Designing a minibinder against a clostridial UPF0102 protein

A loop phenylalanine, flanked by an arginine and a histidine, offers an aromatic patch on the UPF0102 protein GXZ75_09325 from Clostridia. The site continues along a helix to another loop bearing phenylalanine and arginine. All structures and outcomes here are computed, and none has been confirmed by experiment.

Target sequence: MTFTRLATGKKGEDEAVKELLRRGYHIITRNYRCRFGEIDIIGEKNHQLVFIEVKTRTTLAFGLPQENVNYRKQTKIRRVAQMYLVETRQFHRDISFCVVAVQLNREGKIINIEVIEEAF

Starting binder, 65 residues: NLEEEAEALRERFKGFLPRKRRGFRELVDGFVEMIKEAARKGEPEYAREMIEKLRDALDLIEKAQ

Predicted complex (target, then binder):
């Protein structure tokens, strides 16, 4: 179970990167971590620094996928982003937060990818 | 104390940043609040580390002006 979840999460993140590249993003780093949490992908598009959360789901859940990032997770992502910007001395930059929702079937094939720019 | 140091850095930031970078101001404000939270939680070494990171970043901006 744990290895399956890790493989699914990695697959979802890899597919998110491919889709972001197709949409004209530059990928700066992946899996940035600090004491306040982590950010899956940090990228750039249109001179804007973009902090990206990837949500990967299989088709097991019926109903609408929850593509929104809850308030507590948003707060963590903002804090990690603030740390990144101070550490890299980029706090002068325009920033935004993006969510990439990746839906896989049970065989690991992509069913859907949605990129939600300026998600919060 | 650590919270006073954090506030001093916020005030220094106000003294030399252009008005038109609102995201800039929000970033510093948020980071200062993170410092204060660490201090209130009894984590002075971490709060001091964050203070030094912020001070170093502000020193670079001041030098560039």
């Amino acid at each position: 179970m744990t290895f399956t979840r890790l493989a699914t999460g990695k697959k979802g993140e890899d597919e998110a990167v491919k889709e972001l590249l197709r949409r004209g993003y530059h990928i700066i780093t992946r899996n940035y971590r600090c004491r306040f949490g982590e950010i899956d992908i940090i990228g750039e598009k249109n001179h804007q620094l973009v902090f990206i959360e990837v949500k990967t789901r299989t088709t097991l859940a019926f109903g609408l996928p929850q593509e929104n990032v809850n308030y507590r997770k948003q707060t963590k992502i903002r804090r990690v982003a603030q740390m990144y910007l101070v550490e890299t001395r980029q706090f002068h930059r325009d920033i935004s937060f993006c969510v990439v929702a990746v839906q896989l079937n049970r065989e690991g094939k992509i069913i859907n990818i949605e990129v939600i720019e300026e998600a919060f | 104390n650590l919270e006073e140091e954090a506030e001093a850095l916020r005030e220094r930031f106000k003294g030399f940043l252009p008005r038109k970078r609102r995201g800039f101001r929000e970033l510093v404000d948020g980071f200062v609040e993170m410092i204060k939270e660490a201090a209130r939680k009894g984590e002075p070494e971490y709060a001091r580390e964050m203070i030094e990171k912020l001070r170093d970043a502000l020193d670079l901006i001041e030098k560039a002006q």

The binder faces the site with its second and third helices. Each candidate is made from the baseline, the best design so far, and compared with it. Edited positions always belong to the binder.

1. The edits are E to R at position 37, which forms a salt bridge with target R79, and L to M at position 60, which rests against target R89. The candidate ranks lower, with no reliable binding geometry. Turning an attractive charge pair into a repulsive one is a plausible cause.

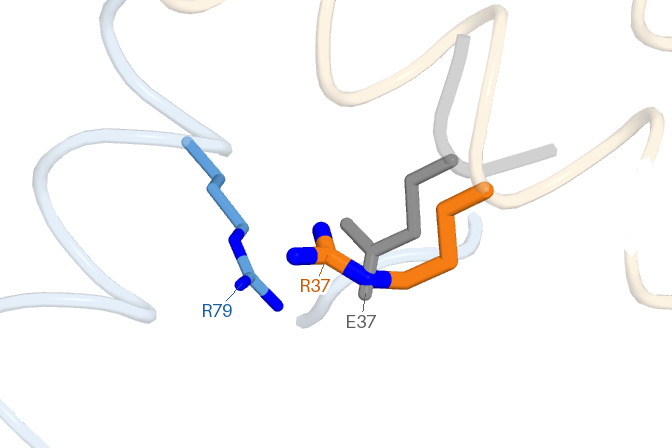
E to R at position 37 beside target R79, with the old side chain gray, the new one orange and target residues blue. Here and below, any dashes link polar atoms that lie close in one sampled model; some don't hold up in repeat predictions, and the text doesn't count them.

2. E to Q at position 43 neutralizes the partner of target R35, and Y to K at position 46 replaces a ring lying against target R35 and F36. A predicted loss follows, and the binder's placement becomes uncertain. Exchanging a nearby acid and ring for an amide and a positive charge probably suits R35 poorly.

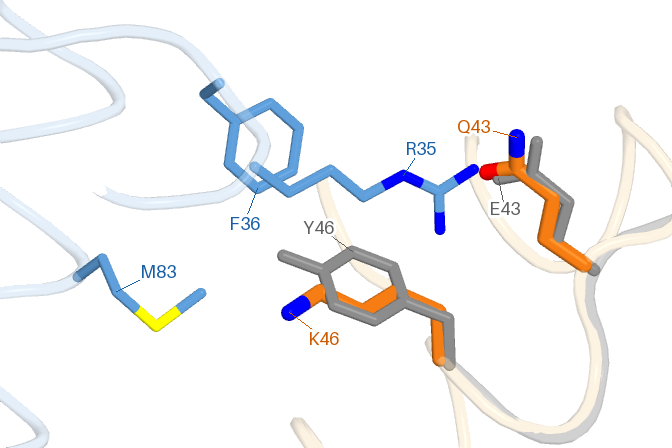
Y to K at position 46 and E to Q at position 43, overlaid on the baseline pose, with target R35, F36 and M83.

3. G to N at position 30 adds a side chain where glycine grazes target Q82, and L to R at position 60 changes the contact with target R89. This is a predicted gain, and both edits enter the baseline. Binder N30 settles against Q82, and R60 lies along R89 despite their like charges. Binder Y46 gains a hydrogen bond to the target R35 backbone, while binder R21 and E43 lose their salt bridges. Added contact may outweigh those losses, but neither edit can be credited alone.

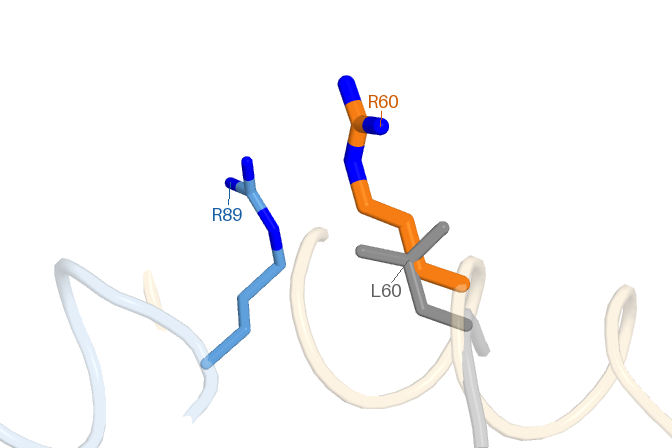
L to R at position 60, with target R89.

4. This candidate combines M to E at position 34, which touches target F36 and R79, with R to E at position 60, beside target R89. It ranks lower and has no dependable pose. Although both acids could pair with arginines, a charge against the F36 ring may be costly.

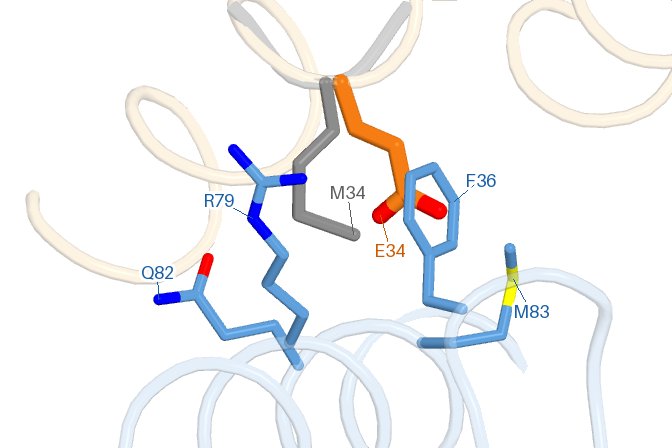
M to E at position 34, overlaid on the baseline pose, with target F36, R79, Q82 and M83.

5. R to H at position 21 and V to A at position 28 alter residues that only brush target H92 and F91, respectively. The predicted loss is large, with no trustworthy placement. Such faint contacts do not explain it.

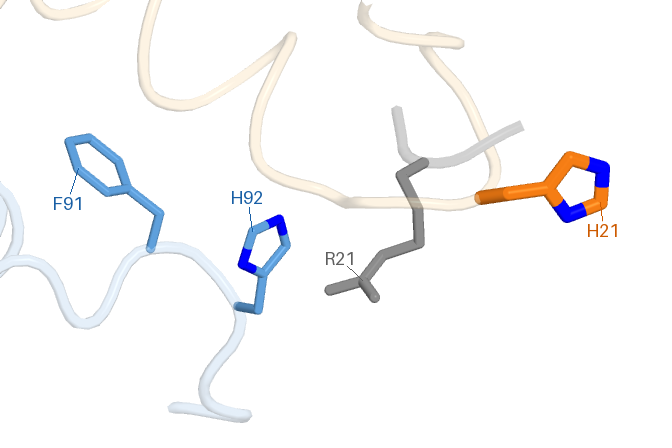
R to H at position 21, with target F91 and H92.

6. R to N at position 21, at the fringe of target H92, comes with A to E at position 57, which sits against target F91. The pair is predicted to be very damaging, and docking is uncertain. Glutamate may be too large and polar beside F91, though losing binder R21 could also matter.

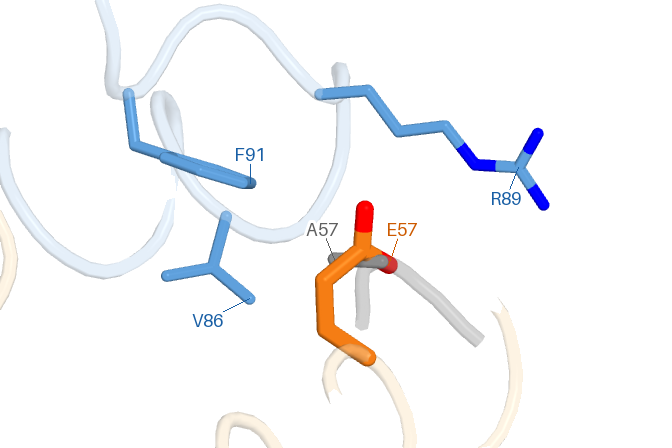
A to E at position 57, with target V86, R89 and F91.

7. F to N at position 24 removes a ring touching target F91 and H92, while D to E at position 56 lengthens the salt-bridge partner of target R89. The candidate ranks far lower, without a credible pose. Since position 56 keeps its charge, the missing ring is the likelier cause.

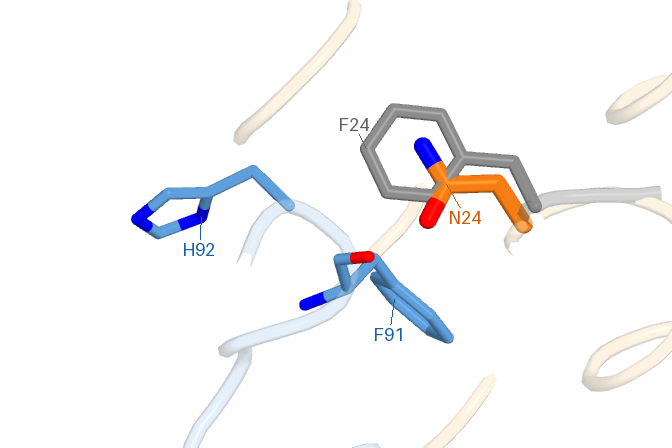
F to N at position 24, overlaid on the baseline pose, with target F91 and H92.

8. G to R at position 23 changes a residue with no stable target contact. Y to F at position 46 removes the hydroxyl from a residue that touches target R35, F36 and M83 and hydrogen-bonds to the R35 backbone. Together they are predicted to be advantageous and are carried forward. Binder R23 forms a salt bridge with target D94, while F46 stays against R35 and F36. The new charge pair may more than repay the lost hydrogen bond.

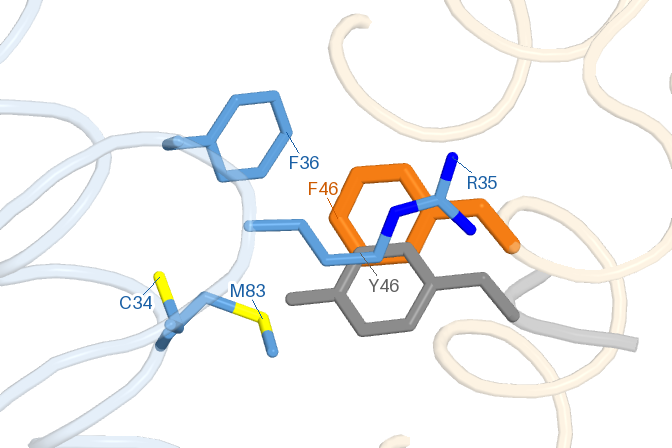
Y to F at position 46, with target C34, R35, F36 and M83.

9. The edits are F to H at position 24, against target F91 and H92, and M to Y at position 34, against target F36, R79 and Q82. A large predicted loss results. Binder H24 keeps the same neighbors, and Y34 touches F36 and R79 but not Q82. Histidine may be too polar to cover F91 well, consistent with the result for asparagine.

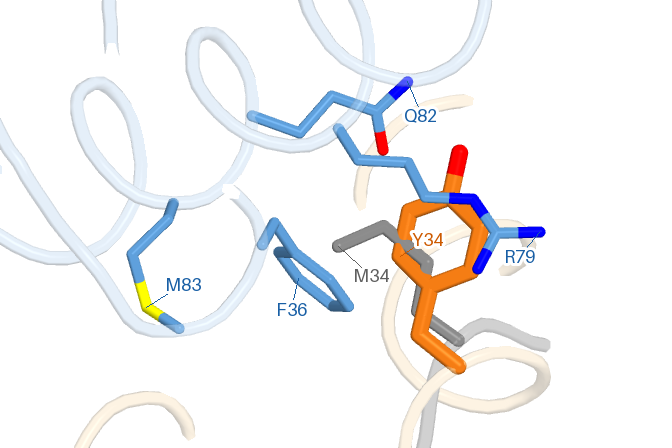
M to Y at position 34, with target F36, R79, Q82 and M83.

10. F to G at position 31 strips a side chain from target Q82, M83 and V86, and F to Y at position 46 restores the hydroxyl near target R35 and F36. This ranks far lower, with no reliable arrangement of the chains. Earlier baselines accommodate binder Y46, so suspicion falls on glycine, which leaves a gap and tends to destabilize helices.

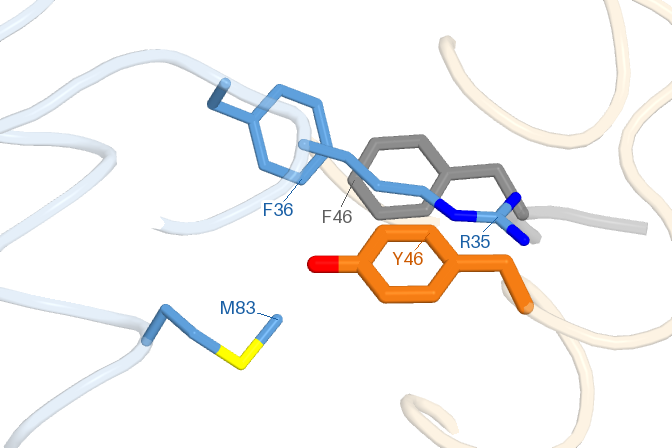
F to Y at position 46, with target R35, F36 and M83.

11. F to M at position 46, on target R35 and F36, accompanies R to L at position 60, on target R89. The outcome is a predicted loss. Both new residues keep those partners, and binder E49 gains a salt bridge to R35, but binder D56 and A57 lose contact with R89. Weaker engagement of R89 or the missing ring could be responsible.

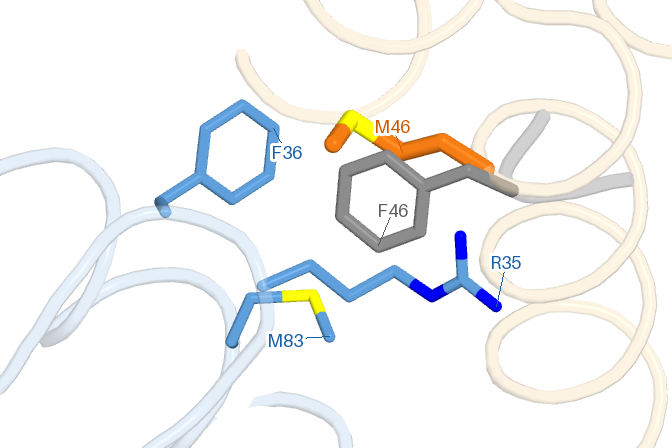
F to M at position 46, with target R35, F36 and M83.

12. F to I at position 31 shrinks the residue spanning target Q82, M83 and V86, and I to A at position 61 trims one touching target F91. The combination is predicted to be severely damaging. Binder I31 reaches only V86, and A61 has no lasting contact. Both appear too short to fill the nonpolar center of the interface.

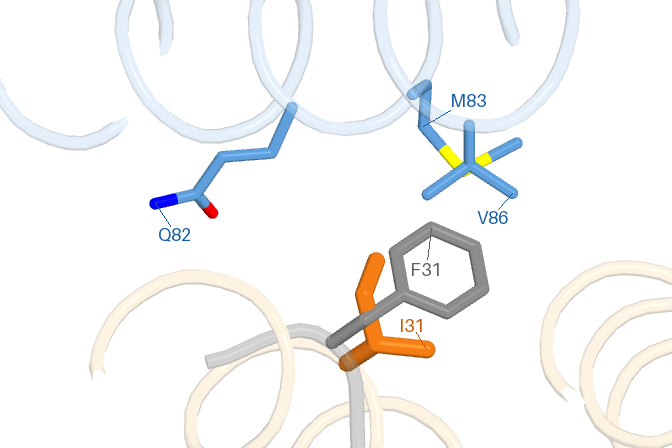
F to I at position 31, with target Q82, M83 and V86.

13. N to S at position 30, now only lightly touching target Q82, joins M to L at position 50, against target F36 and M83. The edits are predicted to be tolerated, ranking about level with the baseline, which is retained. The new residues keep the same contacts, probably because each resembles the one it replaces.

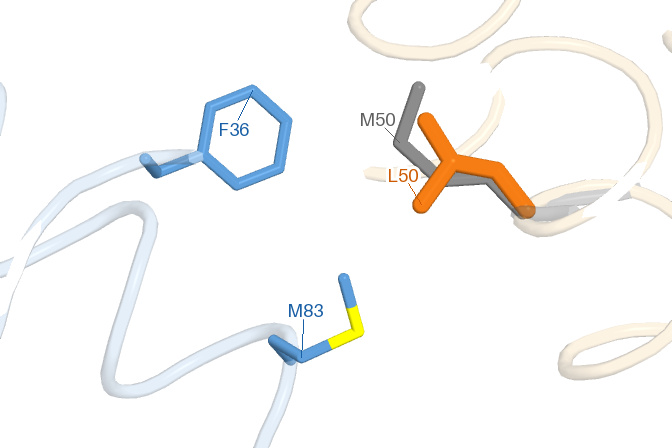
M to L at position 50, with target F36 and M83.

14. L to I at position 27 reshapes a residue contacting target Q82, L85, V86 and F91, and E to K at position 43 reverses a charge at the edge of target R35. The candidate ranks lower. Binder I27 loses Q82, K43 makes no persistent contact, and binder R23 loses its salt bridge to target D94. Either isoleucine's different branching or repulsion from R35 may contribute.

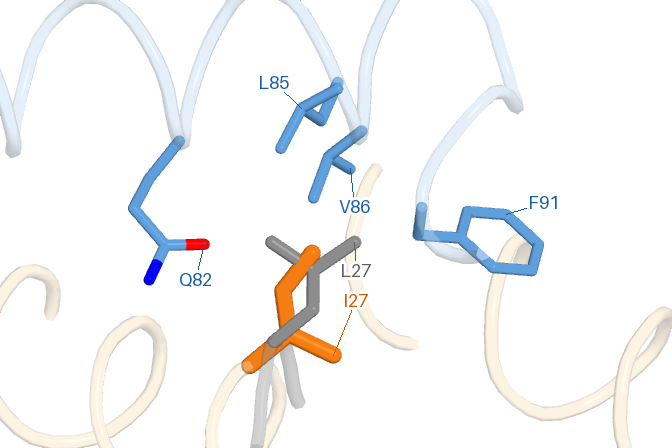
L to I at position 27, with target Q82, L85, V86 and F91.

15. M to H at position 34 changes the contact with target F36, R79 and Q82. K to R at position 53 changes a residue that lies on target M83 and pairs with target E87. The predicted loss is large, and the pose is unresolved. Histidine may cover F36 poorly, or arginine's broad tip may not fit where lysine does.

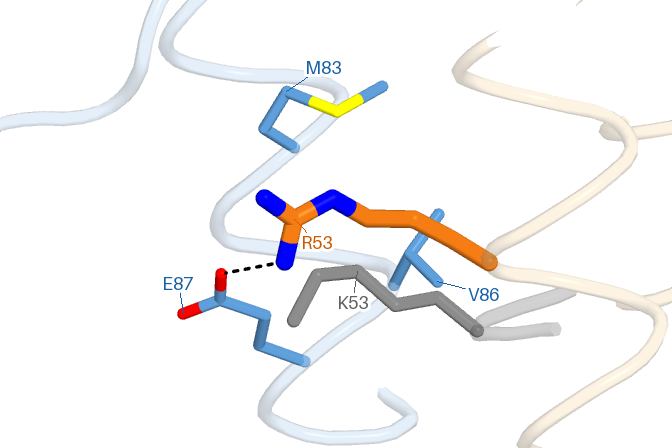
K to R at position 53, with target M83, V86 and E87.

16. L to Y at position 27 enlarges the residue among target Q82, L85, V86 and F91, while N to K at position 30 adds charge near Q82. The pair ranks much lower. Binder Y27 retains only F91, and K30 finds no regular partner. Binder F31 loses target M83, M34 loses target F36, and E43 replaces E37 as the partner of target R79. This suggests that the bulky ring displaces the binder.

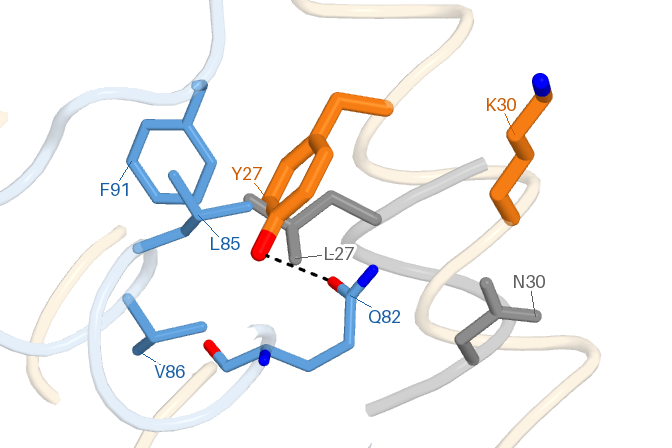
L to Y at position 27 and N to K at position 30, with target Q82, L85, V86 and F91.

17. M to Y at position 34, touching target F36, R79 and Q82, is paired with M to L at position 50, touching target F36 and M83. The result is a predicted gain and becomes the baseline. Binder Y34 lies against F36 and R79, both it and binder N30 hydrogen-bond to Q82, and L50 keeps F36. Tyrosine's mix of ring and hydroxyl plausibly suits this partly polar patch, though it may depend on the leucine. Its presence here also points to binder H24 as the main liability in candidate 9.

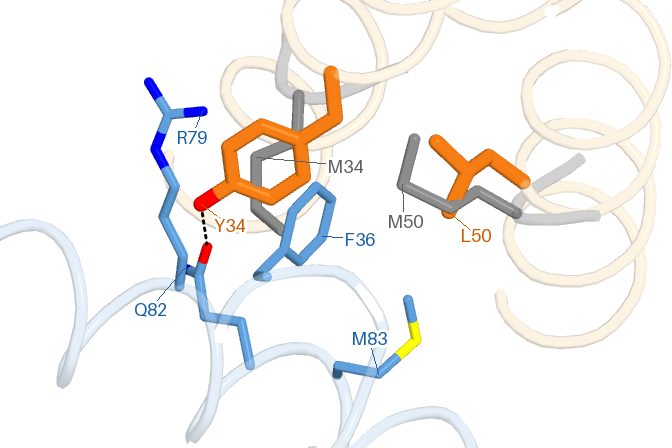
M to Y at position 34 and M to L at position 50, with target F36, R79, Q82 and M83.

18. F to K at position 24 replaces the ring on target F91 and H92. K to R at position 53 alters a residue lying across target M83 and V86 and salt-bridged to target E87. These edits are predicted to be highly damaging, leaving no convincing pose. Lost aromatic packing is a likely reason, but binder R53 also appears in candidate 15 and cannot be cleared.

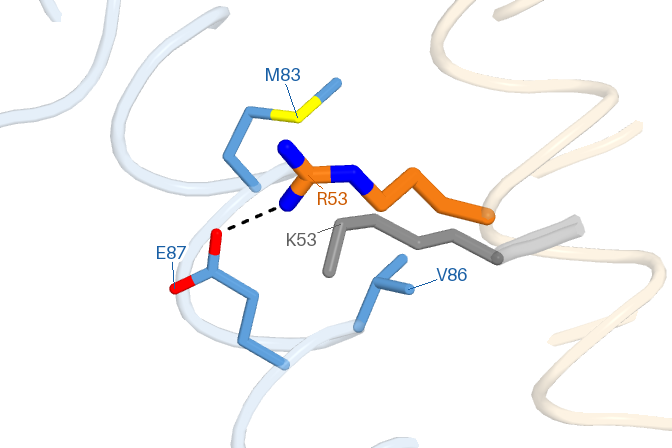
K to R at position 53, with target M83, V86 and E87.

The best design overall is candidate 17, which ranks far higher than the start and has a confidently predicted interface. It carries the new residues R23, N30, Y34, F46, L50 and R60.

Final binder: NLEEEAEALRERFKGFLPRKRRRFRELVDNFVEYIKEAARKGEPEFARELIEKLRDALDRIEKAQ

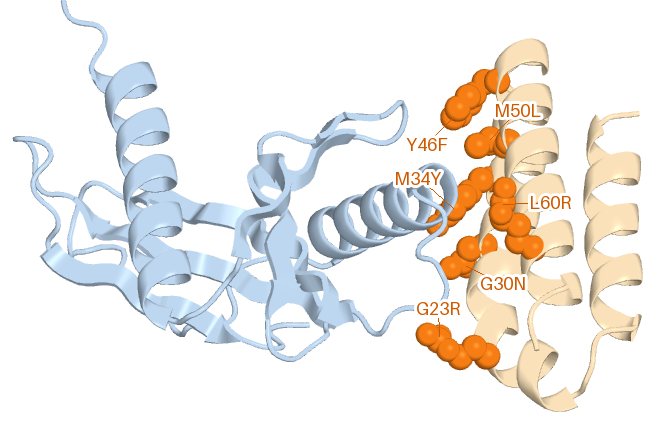
The final complex, with the target pale blue, the binder pale orange and side chains that differ from the start as orange spheres.

The predictions favor a nonpolar center on the binder: F24, L27, A57 and I61 around target F91, and F31 across target Q82, M83 and V86. Against target F36, they favor rings at binder positions 34 and 46, with leucine or methionine at 50. Binder Y34 and N30 supply hydrogen bonds to target Q82.

At the rim, the favored pattern places binder acids E37, E43 and D56 opposite target R79, R35 and R89, and binder K53 opposite target E87. Binder R23 finishes hydrogen-bonded to the backbone of target H92 and R93, and binder R60 lies on target R89 and F91 despite the charge.

The predictions disfavor polar replacements at binder position 24, smaller residues at 31 and 61, extra bulk at 27, an acid at 34 or 57, reversed charges at 37 and 43, and replacing R21. Because every candidate combines edits, these preferences for individual positions remain inferences.